# Design review of a nanobody against the pseudopilin GspG

The target was GspG, the major pseudopilin of the type II secretion system in Pseudomonadota.

Target sequence: MIIALLAGFVGPRIFSNVDSAKEKTALRQMHSLADALGQYRLDTGSYPTESQGLNALTEQPSDSTSWHGPYLTQQVPLDPWGNPYQWHNPTREKNSVNEVDITSGGKDGNSIVYGF

Starting nanobody, numbered sequentially rather than by an antibody scheme: QVQLVESGGGSVQAGGSLRLSCAASGVTGSIDLMGWFRQAPGKQREFVAAISFTEPVRYYADSVKGRFTITRDNAKNTMYLQMDSLKPEDTAVYYCNAGILTPSGELEEYWGQGTQVTVSS

A model of the two together, with the target as the first chain:
């Protein structure tokens, strides 16, 4: 039993151990982006459109007078693998109860979807 | 005792859909993460999808991205896998996996017994 506890975690813990630092960073970035999107929605009444993208968090959209950004202290970050986060409005997940999502392609194309 | 019970497996034609469920019972702590792995005959078990029970994040293997959707119902300690556009390559035994925090704060891993999914051409 002791050996199993020290050596025997498979499945979800393998994700954390193999690439956990980058995955934790991605989750923190996605959480920060989601918070900023929440503030954008409080000001403007809606999330940015898909075409406006995450840049709406740092650059005022042309027809918005209720924008009170920037909503991030820095530019929109790349994910830890060096790729842009994708913004989906509405969410691209079929049969989801979420309205929108932020998606990273992750390591080796295994996607990480932060929906809300 | 924590038990994971899968349901929803079966046989379908290519292009069809199935919905898997995995219910966790006997949980005295809190579920952290649940997910699906699959194993075809003669192959190694591979990751399919996972969902956090504490954060609004889902994970998908590249081979199922855009076709499978994982969801959860925290009140029922249950996760679901909607599998659309099924291919013969999706034929496998699908295993529920869970990471559950004990009241003492240790992360423990549990597996279900598996449910067969068969996709015929």
């Amino acid at each position: 039993m002791i050996i199993a506890l020290l050596a025997g975690f498979v499945g979800p813990r393998i994700f954390s151990n193999v690439d956990s630092a980058k995955e934790k960073t991605a989750l923190r970035q996605m959480h920060s982006l989601a918070d900023a999107l929440g503030q954008y929605r409080l000001d403007t009444g809606s999330y940015p459109t898909e075409s406006q993208g995450l840049n709406a968090l740092t650059e005022q959209p042309s027809d918005s007078t209720s924008w009170h950004g920037p909503y991030l202290t820095q530019q929109v970050p790349l994910d830890p693998w060096g790729n842009p986060y994708q913004w989906h409005n509405p969410t691209r997940e079929k049969n989801s109860v979420n309205e929108v999502d932020i998606t990273s392609g992750g390591k080796d194309g295994n996607s990480i979807v932060y929906g809300f | 005792q924590v038990q994971l019970v899968e349901s929803g497996g079966g046989s379908v034609q290519a292009g069809g859909s199935l919905r898997l469920s995995c219910a966790a019972s006997g949980v005295t702590g809190s579920i952290d993460l649940m997910g699906w792995f699959r194993q075809a005959p003669g192959k190694q078990r591979e990751f399919v999808a996972a969902i956090s029970f504490t954060e609004p994040v889902r994970y998908y293997a590249d081979s199922v991205k855009g076709r499978f959707t994982i969801t959860r119902d925290n009140a029922k300690n249950t996760m679901y896998l909607q599998m659309d556009s099924l291919k013969p390559e999706d034929t496998a035994v699908y295993y529920c996996n869970a990471g559950i925090l004990t009241p003492s704060g240790e992360l423990e891993e549990y597996w279900g017994q598996g449910t067969q999914v068969t996709v015929s051409s």

All structures and binding effects described here were computed predictions, not laboratory measurements.

## Y59->W / E109->I

The first step replaced Y59 in the binder's CDR2, which rested against target I112, and E109 in CDR3, which grazed target P12. The variant was predicted to bind far more weakly, so the starting design remained the parent sequence, the best so far and the basis for the next step. No reliable placement on the target emerged. Tryptophan may have been too bulky, but neither replacement was tried alone.

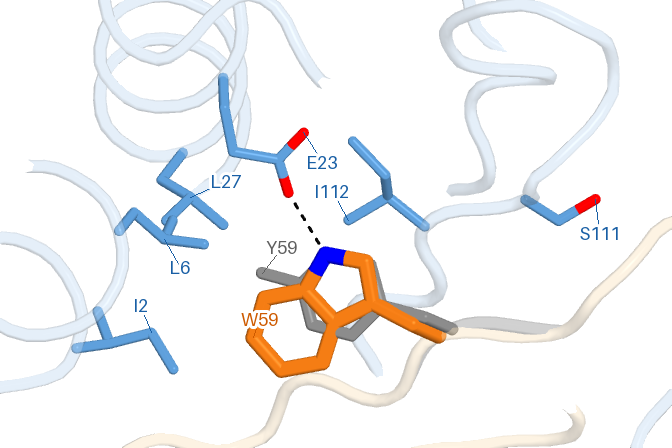
Binder Y59->W near target E23, L27 and I112, with the old side chain gray, the new one orange and target residues blue. These views use one predicted model apiece and draw its polar contacts as dashes; the description keeps to bonds found in a majority of the models.

## V57->I / L107->D

Binder V57 in CDR2 lay against target L27, while L107 in CDR3 only brushed target F9. The modelled interaction got weaker, and the pair was dropped. I57 reached target Y114 as well as L27, and D107 stayed marginal. The binder shifted, bringing its F47 and Y59 onto target I14 and F15, perhaps to accommodate the extra bulk at position 57.

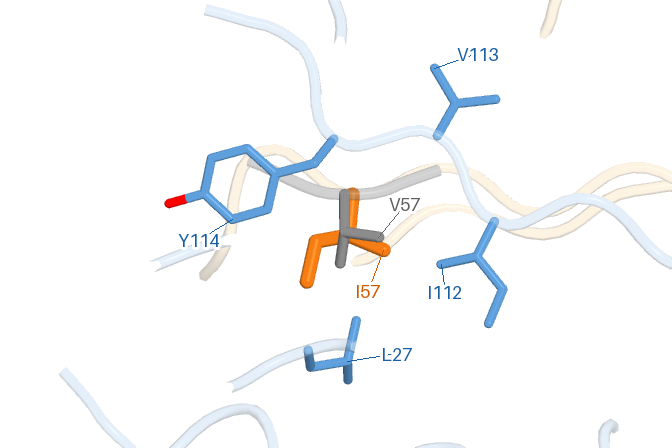
Binder V57->I with target L27, I112, V113 and Y114.

## R58->F / L107->D

Binder R58 in CDR2 formed a salt bridge with target E93 and a backbone hydrogen bond with target V113; the peripheral L107 was again replaced. This combination was predicted to destabilize the complex and was set aside. In a shifted pose, F58 kept the backbone bond and packed against V113, while D107 met target V10. The salt bridge disappeared, though its share of the penalty was not isolated.

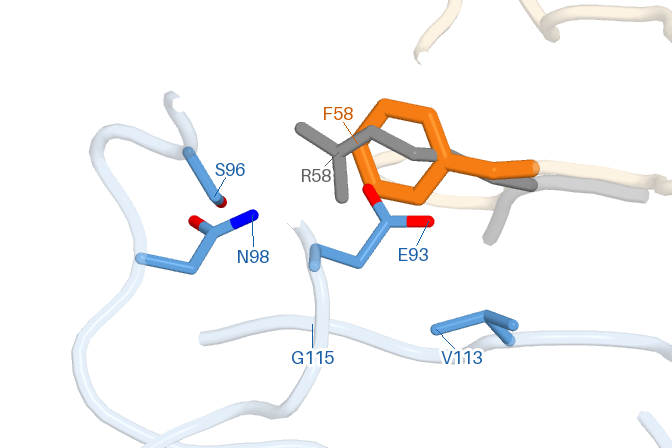
Binder R58->F near target E93 and V113.

## L33->I / G99->T

Binder L33 in CDR1 had no lasting target contact, and G99 in CDR3 just reached target P12. Predicted binding was essentially unchanged, so the parent sequence stayed. I33 settled against target V10 and I14 as the binder moved, while T99 found no steady partner. The added contacts apparently offered an alternative fit with no advantage.

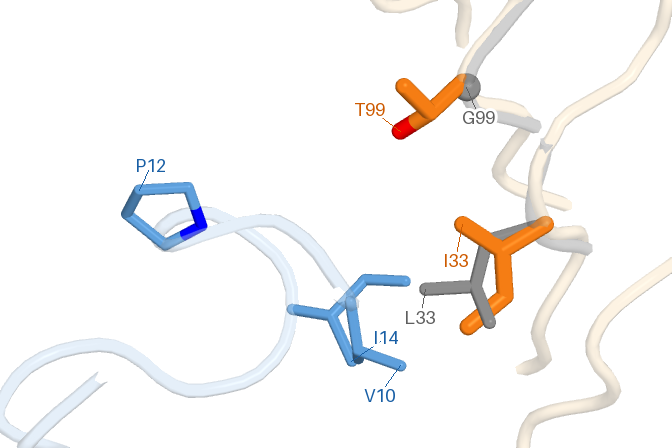
Binder L33->I / G99->T with target V10, P12 and I14.

## L33->A / N97->L

Neither binder L33 nor N97, in CDR3, touched the target consistently. Replacing both was predicted to be harmless but brought no gain, and neither was kept. A33 contacted target F15 and L97 remained unengaged, which probably left the main interface much as it was.

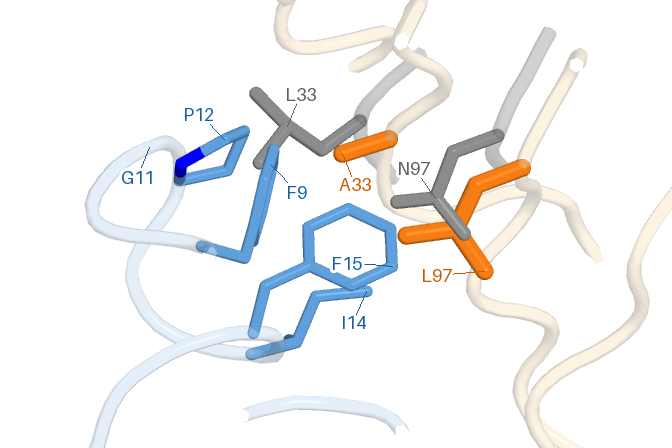
Binder L33->A / N97->L near target P12, I14 and F15.

## L107->V / E109->A

These binder CDR3 residues had only glancing contacts, L107 with target F9 and E109 with target P12. Weaker binding was predicted, and the parent sequence stood. V107 packed against target L5 and F9, A109 had no steady contact, and the pose moved. The new hydrophobic packing may not have repaid that displacement.

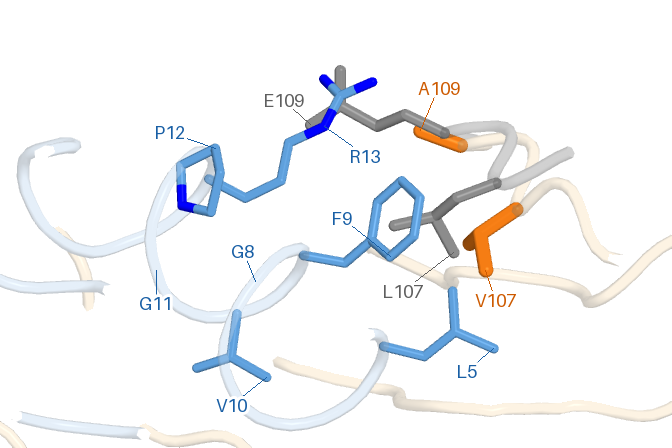
Binder L107->V / E109->A near target L5, F9 and P12.

## P56->A / N97->I

Binder P56 in CDR2 sat against target Y114 and shared a backbone hydrogen bond with target G115, whereas N97 had no steady partner. The pair was predicted to destabilize the complex severely and was discarded. The binder could no longer be positioned with confidence. Proline's rigidity may have shaped the loop for backbone pairing, although its replacement was not tested separately.

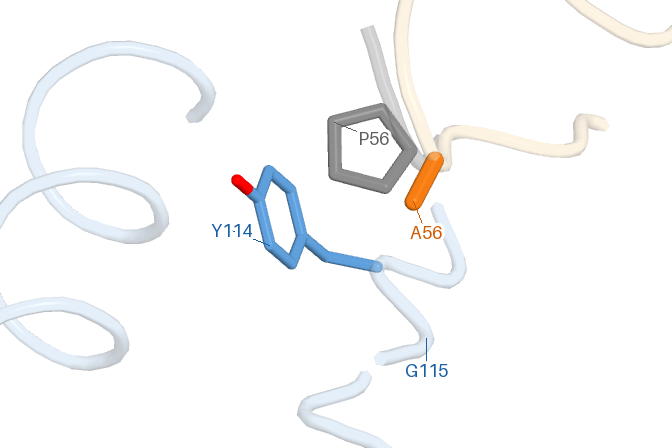
Binder P56->A with target Y114 and G115.

## G99->R

This step changed only binder G99, which had skimmed target P12. The modelled interaction got stronger, and the variant became the parent sequence. R99 packed against target F15 and formed a salt bridge with target D19. Binder F37 also gained contact with F15, and binder K65 hydrogen-bonded to the backbone of target G109. Arginine probably suited the site because its long stem could cover an aromatic ring while its positive tip reached a carboxylate.

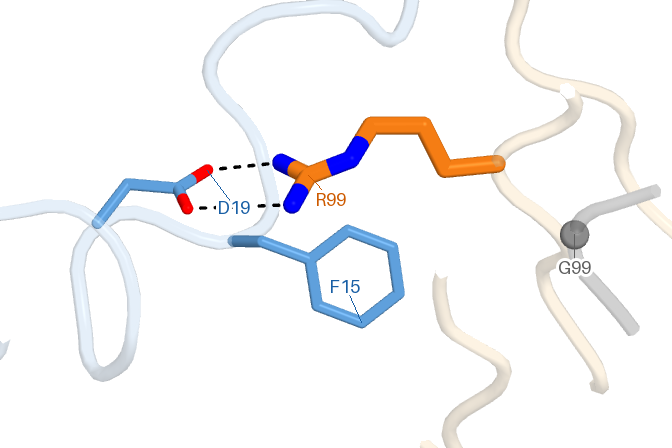
Binder G99->R with target F15 and D19.

## L33->M / V57->I

In the new parent sequence, binder L33 touched target F15, and V57 still met target L27. Together the replacements were predicted to be harmful, and they were not retained. Both kept their partners, with M33 adding target V18 and I57 adding target I112, so the contacts did not explain the decline. Isoleucine at position 57 had now appeared in two unfavorable pairs, suggesting that valine fitted better.

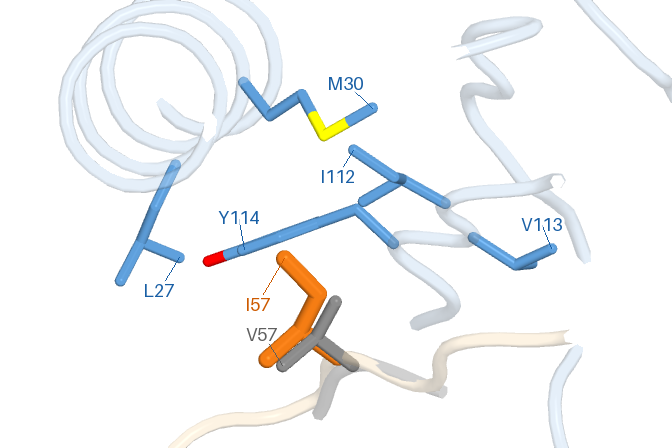
Binder V57->I near target L27, M30 and I112.

## R58->M / N97->I

Binder R58 still held its salt bridge to target E93 and its backbone bond to target V113, while N97 now lay against target F15. The variant was predicted to bind more tightly and became the parent sequence. M58 preserved the backbone bond and packed against both E93 and V113. I97 stayed on F15, and binder E109 gained contact with target I14. The salt bridge was therefore dispensable here. Flexible methionine may have fitted where rigid phenylalanine had not, but the credit belonged to the pair.

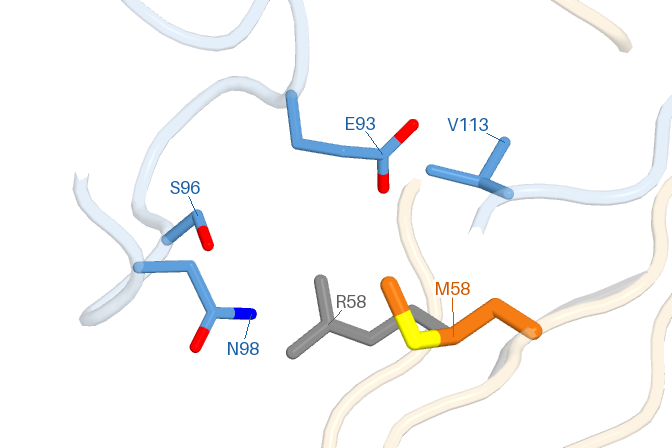
Binder R58->M near target E93 and V113.

## R99->Q

Glutamine replaced the binder arginine that spanned target F15 and D19. The modelled interaction got much weaker, so R99 stayed. Q99 made neither contact and only brushed target R13. The binder shifted, and its F37, F47 and Y59 lost their respective contacts with target F15, N17 and V18. A shorter, neutral side chain apparently could not anchor this target loop.

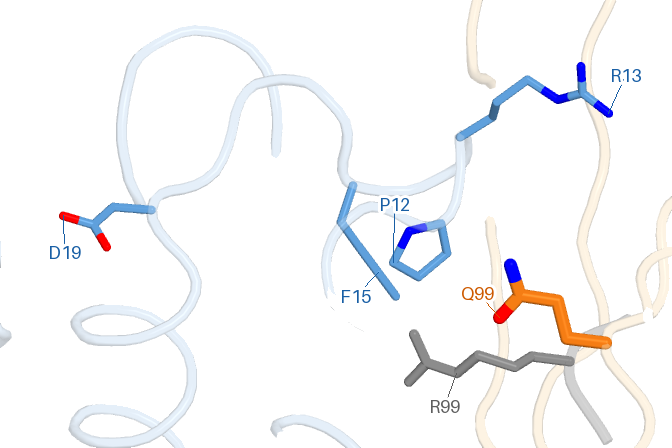
Binder R99->Q with target P12, R13, F15 and D19.

## I97->T / L107->D

Binder I97 rested on target F15, and L107 by now had no steady contact. These replacements were predicted to stabilize the complex, and both entered the parent sequence. T97 packed against target I14, while D107 remained unengaged. Binder F37 lost its contact with target F15, and binder E109 approached the like-charged target D19, so the contacts gave no clear explanation for the gain. The result did show that D107 was tolerable in this background.

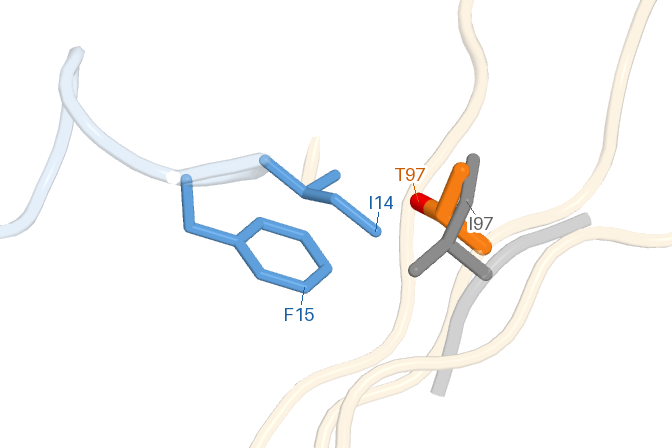
Binder I97->T with target I14 and F15.

## L33->I / G35->D

In the binder's CDR1, L33 packed against target F15 and G35 lightly touched it. The pair was predicted to weaken binding and was rejected. The pose moved, leaving I33 and D35 with faint contacts along target G11 to R13, and binder F37, F47 and A50 lost their packing. Since I33 had been tolerated in an earlier pair, placing a charge beside the phenyl ring was the likelier cause.

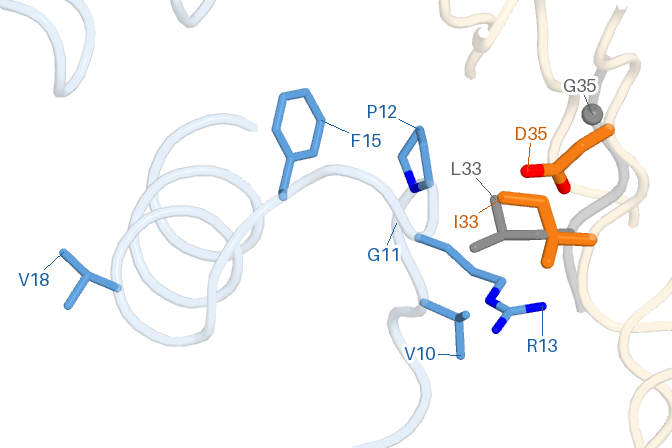
Binder L33->I / G35->D near target G11, P12, R13 and F15.

## V57->P

Binder V57 contacted target L27 from between two residues that paired with the target backbone. Proline was predicted to be very harmful, and valine was kept. P57 touched target L27 and Y114, but the backbone bond from binder P56 to target G115 vanished. So did packing by binder E55 on target L27 and binder Y60 on target S111. A second consecutive proline probably distorted the pairing segment.

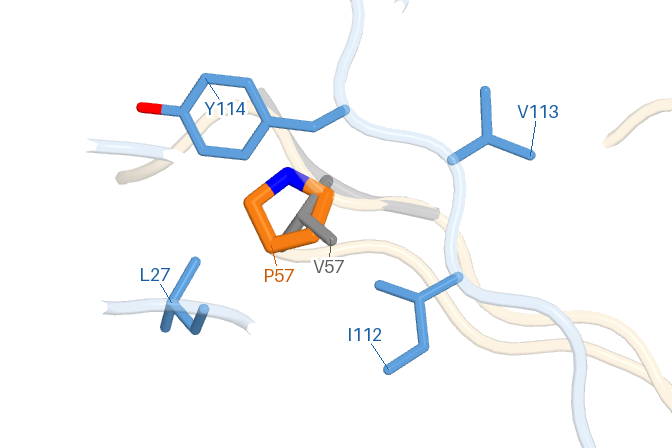
Binder V57->P with target L27, I112, V113 and Y114.

## A98->F / R99->I

In CDR3, binder A98 grazed target F15, while R99 engaged target F15 and D19 despite lying near the positive target R13. Predicted binding fell sharply, leaving the parent sequence unchanged. In the displaced pose, F98 had no steady contact, and I99 retained F15 without the salt bridge. Hydrophobic contact alone seemed insufficient at position 99, though the bulk of F98 may also have contributed.

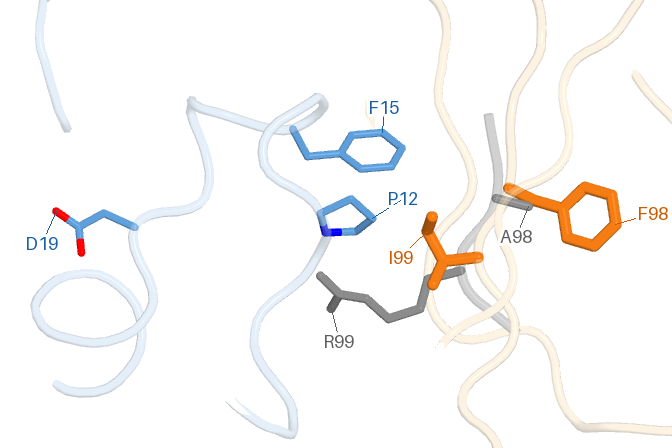
Binder A98->F / R99->I with target P12, F15 and D19.

## G35->R

Binder G35, at the edge of target F15, was replaced alone. The change was predicted to destabilize the complex greatly and was not adopted. R35 made only slight contact with F15, and the binder shifted, separating its F47, A50 and E55 from target N17, F15 and L27. Together with the aspartate result, this suggested little room at position 35 for bulk or for either charge.

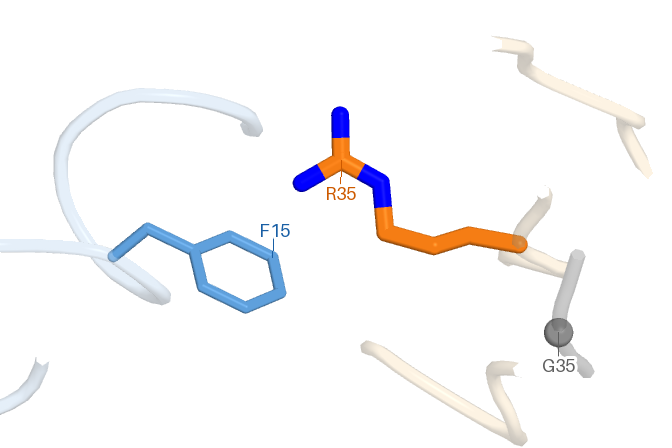
Binder G35->R with target F15.

## The resulting design

The best design came from the I97->T / L107->D step and was predicted to bind far more tightly than the start, with a confidently modelled interface. Its net replacements were R58->M / N97->T / G99->R / L107->D.

Final sequence: QVQLVESGGGSVQAGGSLRLSCAASGVTGSIDLMGWFRQAPGKQREFVAAISFTEPVMYYADSVKGRFTITRDNAKNTMYLQMDSLKPEDTAVYYCTARILTPSGEDEEYWGQGTQVTVSS

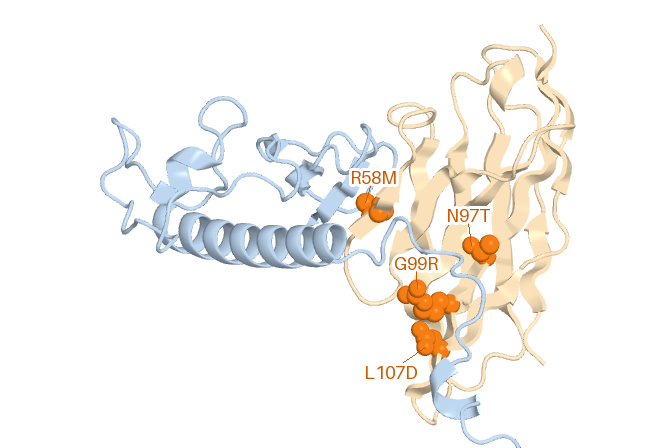
The final complex, with the target pale blue, the binder pale orange and side chains that differ from the start as orange spheres.

## What the predictions favored

The predictions favored an intact binder segment from P56 to Y60, paired through its backbone with the target strand from S111 to G115. The preferred side chains were proline at 56 against target Y114, valine at 57 against target L27, and tyrosine at 59 against target V18 and I112. Position 58 accepted a flexible, uncharged methionine. Binder Y60, never varied, hydrogen-bonded to target E93.

At the target loop from I14 to D19, arginine at binder position 99 was the only replacement predicted to help on its own, combining packing on target F15 with a salt bridge to target D19. Around it, the best binder had leucine at 33, glycine at 35 and a compact threonine at 97, with its framework aromatics F37, F47 and W111 against target I14 and N17.

The predictions disfavored proline at binder position 57, large or charged residues at 35, and removal of R99. Evidence from paired replacements also argued against alanine at 56, isoleucine at 57, phenylalanine at 58 and tryptophan at 59. Extra hydrophobic contacts never improved predicted binding when they came with a shifted pose.